Client: A histidine from the triad that gives HIT proteins their name sits in this site. The target is a HIT domain-containing protein from Bacillota: MDCIFCKIANGEIASDTVYEDDNFRVILDLSPASKGHMLILPKVHAGDITELSEDIAGKALVLAGKLGKAAMVGLGATGFNTLANTGESAGQTVFHCHIHVIPRYDDASSIVSWAPKTADKEEQKETAKKISESLR

The starting design is a 77-residue helical minibinder: SEEEEKRELLEEIEEVLRRALRILERHRGDPDSPAAEEAGWDLLQLIYVVKEKYPDDEEAIRRLDRIADEFERRLNQ

Predicted structure:
Amino acid sequence: MDCIFCKIANGEIASDTVYEDDNFRVILDLSPASKGHMLILPKVHAGDITELSEDIAGKALVLAGKLGKAAMVGLGATGFNTLANTGESAGQTVFHCHIHVIPRYDDASSIVSWAPKTADKEEQKETAKKISESLR
Amino acid sequence: SEEEEKRELLEEIEEVLRRALRILERHRGDPDSPAAEEAGWDLLQLIYVVKEKYPDDEEAIRRLDRIADEFERRLNQ
Repeated sequence: MDCIFCKIANGEIASDTVYEDDNFRVILDLSPASKGHMLILPKVHAGDITELSEDIAGKALVLAGKLGKAAMVGLGATGFNTLANTGESAGQTVFHCHIHVIPRYDDASSIVSWAPKTADKEEQKETAKKISESLR
Repeated sequence: SEEEEKRELLEEIEEVLRRALRILERHRGDPDSPAAEEAGWDLLQLIYVVKEKYPDDEEAIRRLDRIADEFERRLNQ
């Protein structure tokens, strides 16, 4: 697949690269949600995290933690989020897997939120059963 | 060719815009939806990447600016 993120990941399109190895290119987001907002781009085209091999997915999560820690040390971030959006309902608009690492600061900016709801106990049991059965 | 590659990049960005607008429409009644807040991240990243690749192409830049403006306008509705 030769999408825009494929081209960025393999260096065909220039980027502000923070880190690169055989499996990934990590770039700065050019319209960042916060200072230091990064994207981990697998070099192999996969539509989302469900299409990554276990090896690549595990390495990506480890790398995300290292990048977040580097942002805390180097940029003064006080925390970070790691996000991988799958599907349009979750905000995915480019179907090349990309993992956001978003440094956070004590400036009270909101990046990820939801309104908590009271769960129905019976619906929770049925929901858990459906998910558990679909894993097989 | 460079012109064909440019056209393909711009078409891909327009498809990303259409997806972003669908996300905004689905979440119009829920301003706290993470999907609504995040709908523009990929789009704007691609716009700026392509602007930096073709910095002297005024027509492409104007087209990319119109795409960004359309998203911003719809986001603020």

Consultant: Every structure and binding effect here is computed from modelled interfaces, and none is measured. Mutations are always in the binder.

Client: Ala20, on helix 1, grazes target Thr93. Rate Ala20→Leu: helps, hurts, or neutral?

Consultant: It is predicted to hurt. No reliable binding pose emerges, so crowding near Thr93 is only a guess.

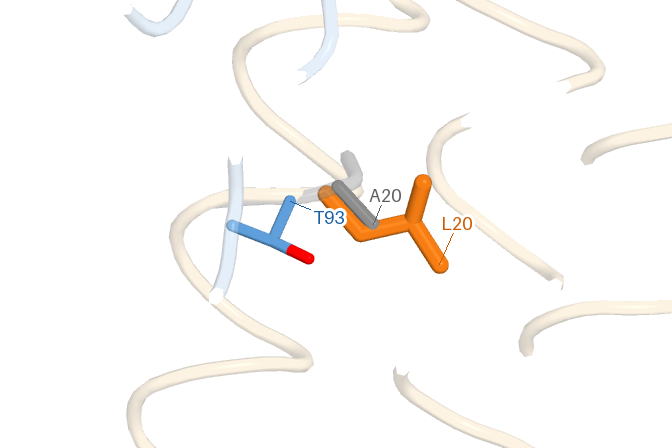
Ala20→Leu beside target Thr93, with the old side chain gray, the new one orange and the target blue. Only one of the repeated predictions is pictured each time, with dashes for its possible hydrogen bonds; the text goes by what most predictions agree on, which may be fewer bonds.

Client: Trp41, on helix 2, rests against target Ala33, His37, His100, Ile102 and Ile111. Glu72, on helix 3, has no steady partner. Which way does binding move with Trp41→Ile/Glu72→Leu?

Consultant: Downward, by prediction. Ile41 only brushes target Asp29, Ser31 and His37, and binder Asp42 loses its hydrogen bonds to target Thr93 and Val94. Leu72 stays unengaged, so the missing ring is the likelier cause.

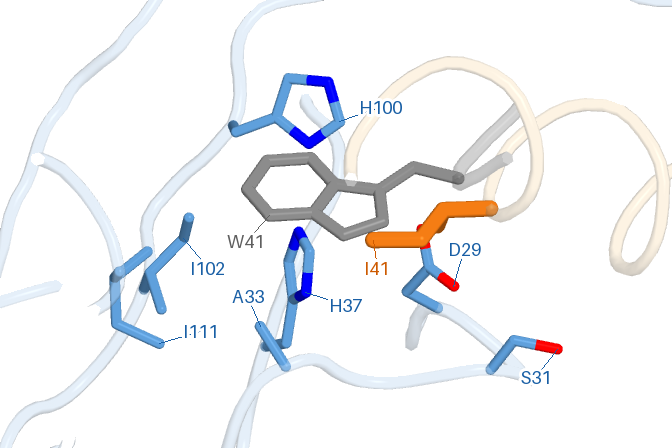
Trp41→Ile among target Ala33, His37, His100 and Ile102.

Client: On helix 2, Glu37 skims target Ile111 and Leu43 makes no lasting contact. What would you expect from Glu37→Leu/Leu43→Arg?

Consultant: Probably much weaker binding. The complex becomes uncertain, and the sparse original contacts don't explain why.

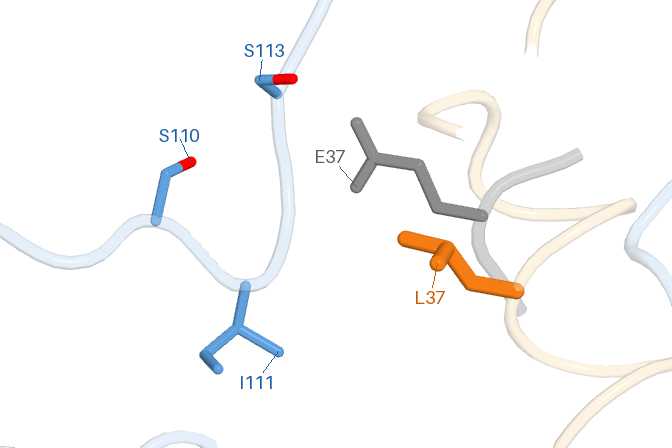
Glu37→Leu near target Ser110, Ile111 and Ser113.

Client: Leu9, on helix 1, touches target Ile4 and Ile13. Gln45, on helix 2, meets target Phe5, Asp29, Leu30 and Leu39, hydrogen-bonding to Leu30's backbone. Does Leu9→Phe/Gln45→Phe reduce binding?

Consultant: No, predicted binding holds, though the pair isn't kept. Phe9 adds target Lys7, while Phe45 adds target Ile8 and Ile27 but gives up the hydrogen bond. Binder Asp42 and Leu44 also lose contacts, perhaps cancelling the extra packing.

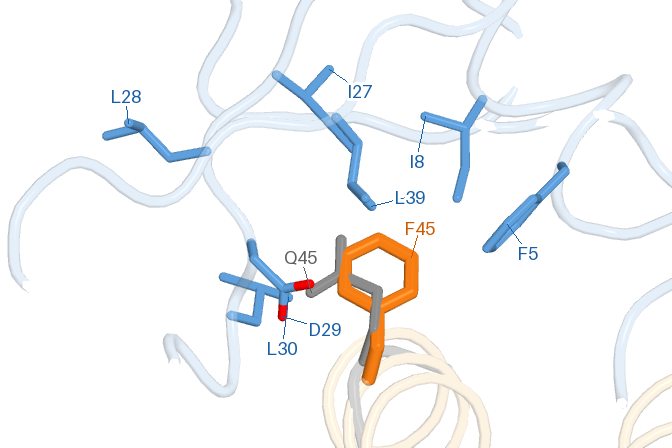
Gln45→Phe among target Phe5, Ile8, Ile27 and Leu30.

Client: Asp42 hydrogen-bonds to target Thr93, His98 and the Thr93 and Val94 backbone, while Glu37 skims target Ile111. How do you rate Glu37→Lys/Asp42→Lys?

Consultant: It hurts predicted binding, leaving no dependable pose. Lysine is long and cannot accept hydrogen bonds as aspartate does, a plausible cause, though the mutations aren't separated.

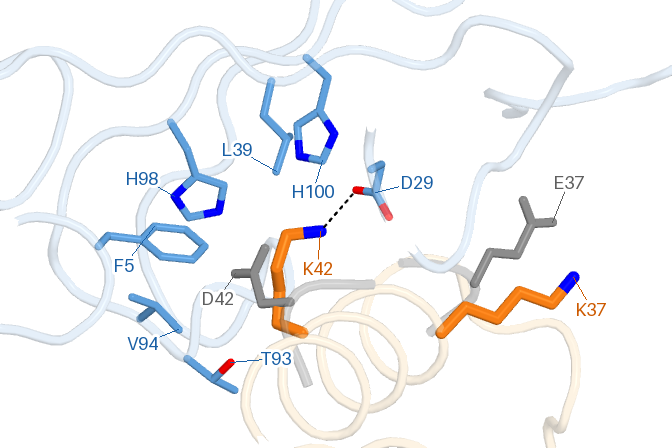
Glu37→Lys/Asp42→Lys with target Thr93, Val94 and His98.

Client: Where does binding go with Trp41→Val/Asp42→Leu, replacing both the ring against target His37 and His100 and that hydrogen-bonding aspartate?

Consultant: Sharply downward, in the prediction. The binder finds no convincing placement, presumably because broad packing and polar anchoring disappear together.

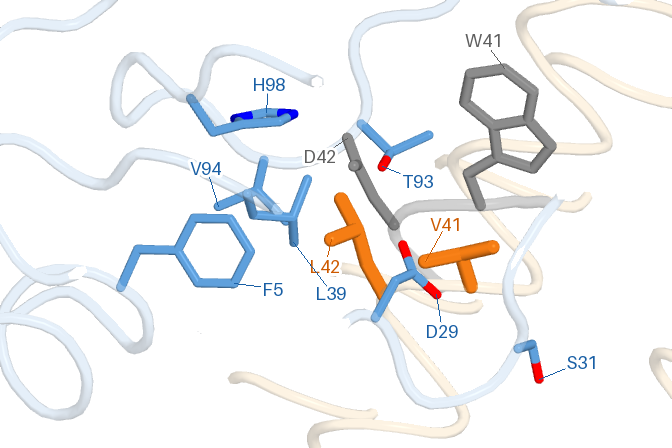
Trp41→Val/Asp42→Leu with target Ser31, Thr93, Val94 and His98.

Client: On helix 1, Arg19 bonds to target Thr93's backbone and leans on Phe95, while Ile23 covers target Glu88 and Gly91. What should Arg19→Ala/Ile23→Leu do?

Consultant: Probably weaken binding. The pose is uncertain. Alanine cannot replace arginine's reach or hydrogen bond, but the reshaped position 23 may also matter.

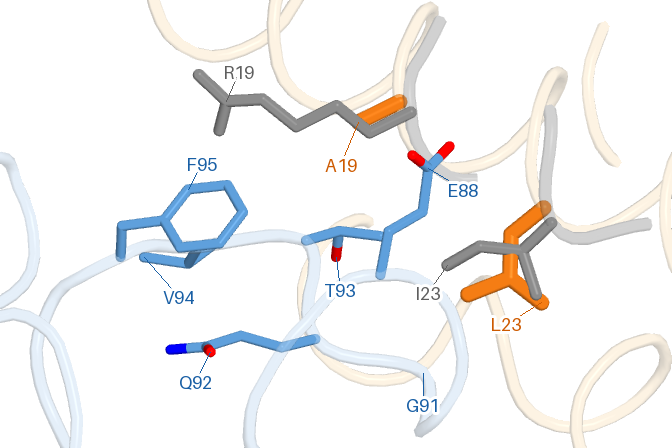
Arg19→Ala/Ile23→Leu with target Glu88, Gly91, Thr93 and Phe95.

Client: On helix 2, Glu38 hydrogen-bonds to target Asn85, and Leu46 presses on target Ile4 and Phe5. Does Glu38→Lys/Leu46→Val reduce binding?

Consultant: No, predicted binding rises greatly, making this the best design so far. Lys38 lies against Asn85, Val46 keeps both partners, and binder Ala35 gains target Ser89. Removing a negative charge or trimming bulk may seat the helix better. Neither earns sole credit, and both carry forward.

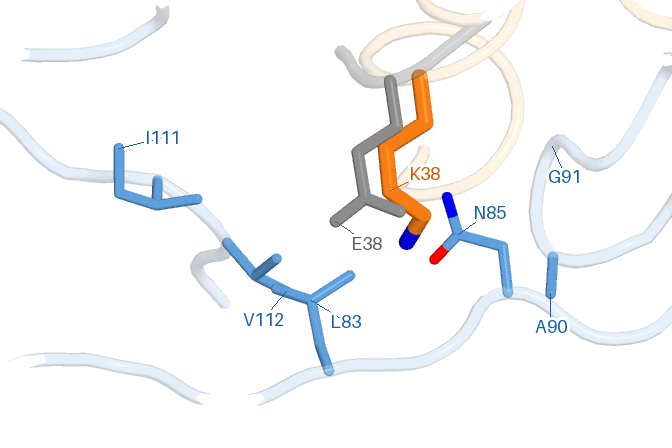
Glu38→Lys near target Leu83, Asn85 and Val112.

Client: Glu37 now grazes target Ile111 and Ser113, and Gln45 retains its packing and its bond to target Leu30. Your rating for Glu37→Asp/Gln45→Ala?

Consultant: It is expected to hurt. Asp37 has no steady contact, and Ala45 scarcely reaches target Asp29 and Leu39, probably leaving that pocket underfilled.

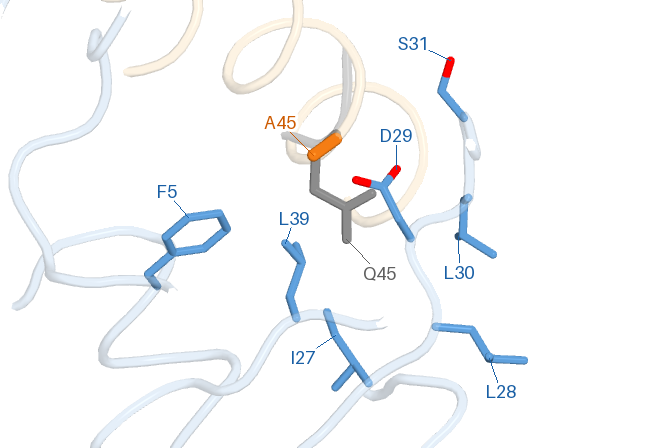
Gln45→Ala among target Phe5, Asp29, Leu30 and Leu39.

Client: Leu9 still sits on target Ile4 and Ile13. Which direction does binding take with Leu9→Phe alone?

Consultant: Steeply downward, as modelled, with no trustworthy pose. Phenylalanine is tolerated alongside Phe45 in the starting design, so its fit seems to depend on the rest of the interface.

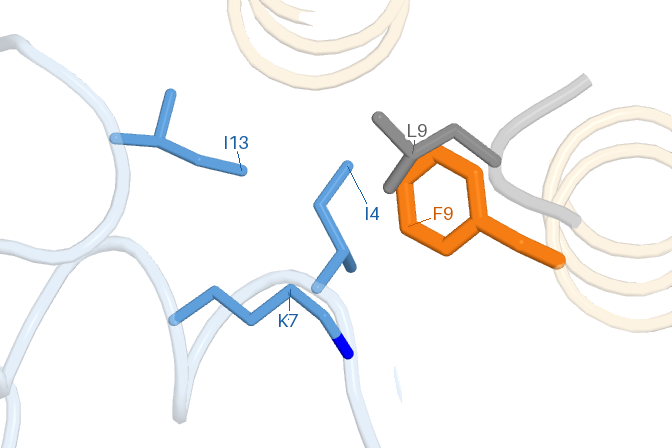
Leu9→Phe beside target Ile4, Lys7 and Ile13.

Client: Asp42 bonds to target His98 and the Thr93 and Val94 backbone. What do you expect of Asp42→Ser?

Consultant: Probably weaker binding. Ser42 keeps the His98 bond and touches Val94, but the backbone bonds vanish. This lone mutation suggests that they matter, and that a short hydroxyl cannot bridge the loop and the histidine as a carboxylate does.

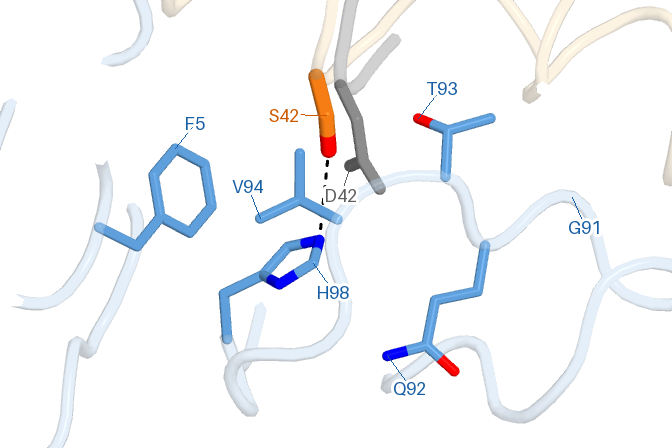
Asp42→Ser beside target Thr93, Val94 and His98.

Client: Lys53, late in helix 2, rests on target Ile13. Does Lys53→Glu reduce binding?

Consultant: No, computed binding holds. Glu53 keeps that contact and bonds to target Ala14's backbone, so either charge seems acceptable. Lys53 stays.

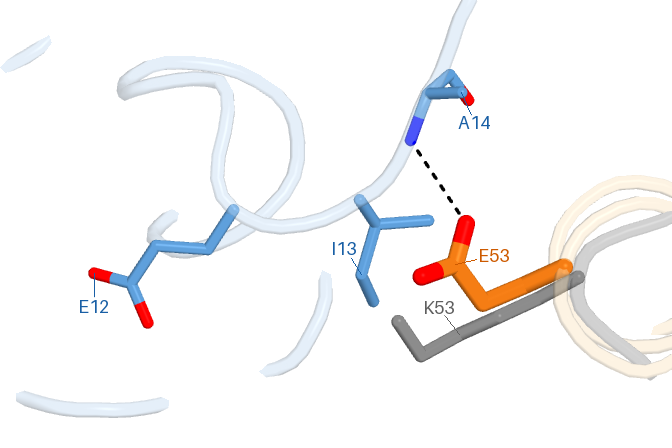
Lys53→Glu near target Glu12, Ile13 and Ala14.

Client: Leu43 now brushes target Thr93, and Leu44 contacts target Ser31. Does Leu43→Pro/Leu44→Gln help, hurt, or neither?

Consultant: It is predicted to hurt badly. Gln44 reaches target Leu30 and Ser31, but Pro43 has no steady partner, and binder Leu9, Val46 and Tyr48 lose contacts. A mid-helix proline may distort the main binding helix.

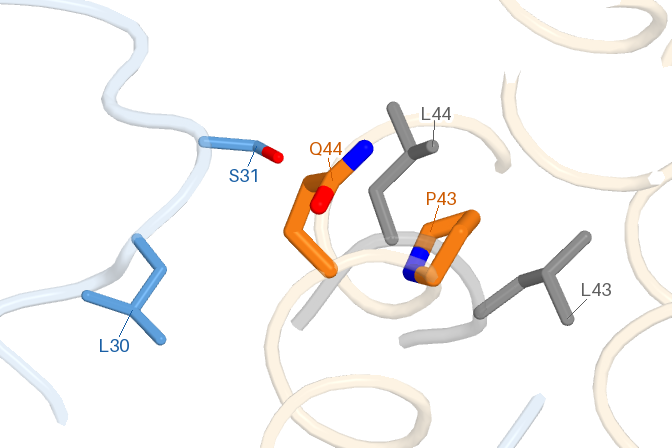
Leu43→Pro/Leu44→Gln with target Leu30 and Ser31.

Client: Lys38 lies against target Asn85. Which way does Lys38→Phe move binding?

Consultant: Upward, by prediction, giving the best design so far. Phe38 keeps Asn85 and adds target Leu83, Gly91 and Val112, while binder Ala39 gains a backbone hydrogen bond with Gly91. The ring probably fills a partly hydrophobic hollow better than flexible, charged lysine.

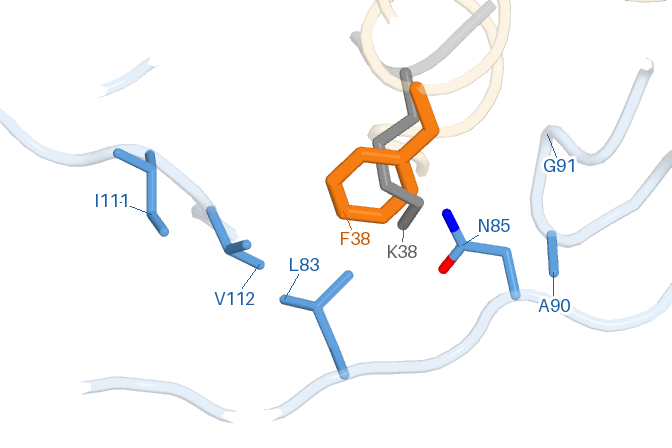
Lys38→Phe among target Leu83, Asn85, Gly91 and Val112.

Client: On helix 2, Val49 contacts target Ile8, Ile13 and Leu30, and Glu52 also touches Leu30. What would Val49→Ala/Glu52→Arg do, if anything?

Consultant: Probably strengthen binding, so both join the best design so far. Ala49 only grazes valine's partners, while Arg52 keeps Leu30 and forms a salt bridge with target Asp16. That charge pairing may drive the gain, though the smaller alanine could contribute.

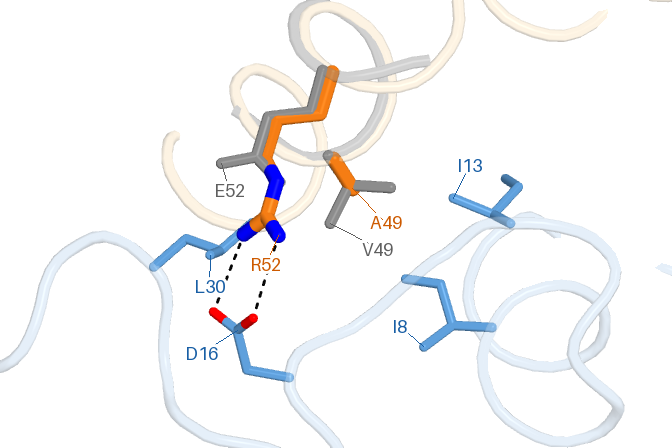
Val49→Ala/Glu52→Arg with target Ile8, Ile13, Asp16 and Leu30.

Client: On helix 1, Glu5 sits near the target's like-charged Glu12. The binder's own Glu12 touches target Cys3 and Ile4, bonding to Ile4's backbone. Does Glu5→Gln/Glu12→Ile reduce binding?

Consultant: Yes, predicted binding falls. Gln5 has no stable contact, and Ile12 meets target Asp2 and Ile4 without the hydrogen bond. That loss may outweigh any relief from repulsion.

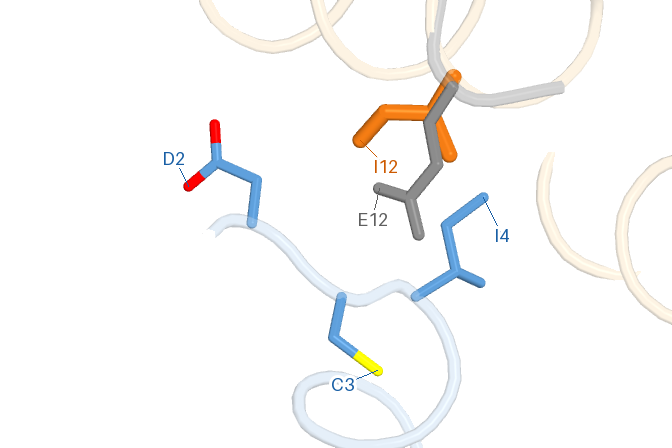
Glu12→Ile beside target Asp2, Cys3 and Ile4.

Client: Tyr48, on helix 2, covers target Leu30 and Ser31. How does Tyr48→Ser rate?

Consultant: Neutral, as computed. Ser48 still touches Leu30, and binder Ala49 settles against target Ile8, so the ring appears dispensable. The mutation isn't kept.

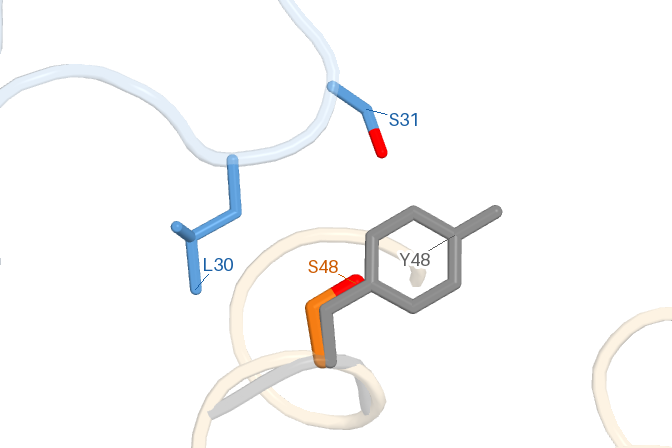
Tyr48→Ser beside target Leu30 and Ser31.

Client: Which design is best overall?

Consultant: The one carrying Glu38→Phe/Leu46→Val/Val49→Ala/Glu52→Arg, with a confidently modelled interface and far better predicted binding than the start: SEEEEKRELLEEIEEVLRRALRILERHRGDPDSPAAEFAGWDLLQVIYAVKRKYPDDEEAIRRLDRIADEFERRLNQ

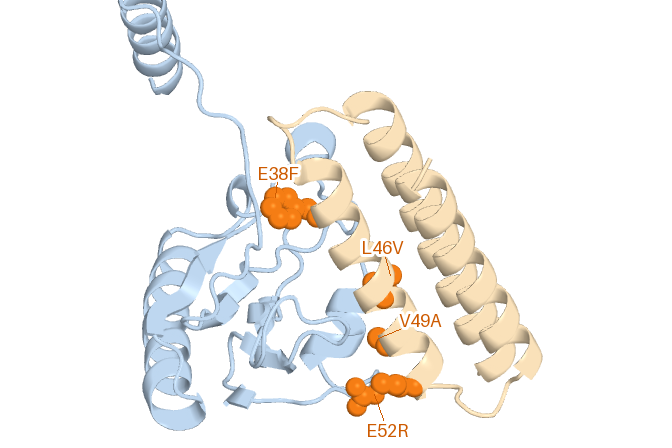
The final complex, with the target pale blue, the binder pale orange and side chains that differ from the start as orange spheres.

Client: What does this target want from a binder?

Consultant: The predictions favor an interface carried by helix 2. That means phenylalanine at 38 against target Leu83 and Val112, tryptophan at 41 against target His37 and His100, and aspartate at 42 linking target His98 to the Thr93 and Val94 backbone. Position 45 seems to need enough bulk to fill its pocket. Valine at 46, alanine at 49 and arginine at 52, facing target Asp16, are favored too, though each comes from a paired change.

On helix 1, they favor keeping Leu9 and the backbone-binding Glu12 and Arg19. Positions 48 and 53 look tolerant. They disfavor leucine at 20, and designs that shrink Trp41, replace Asp42, or put proline or arginine at 43.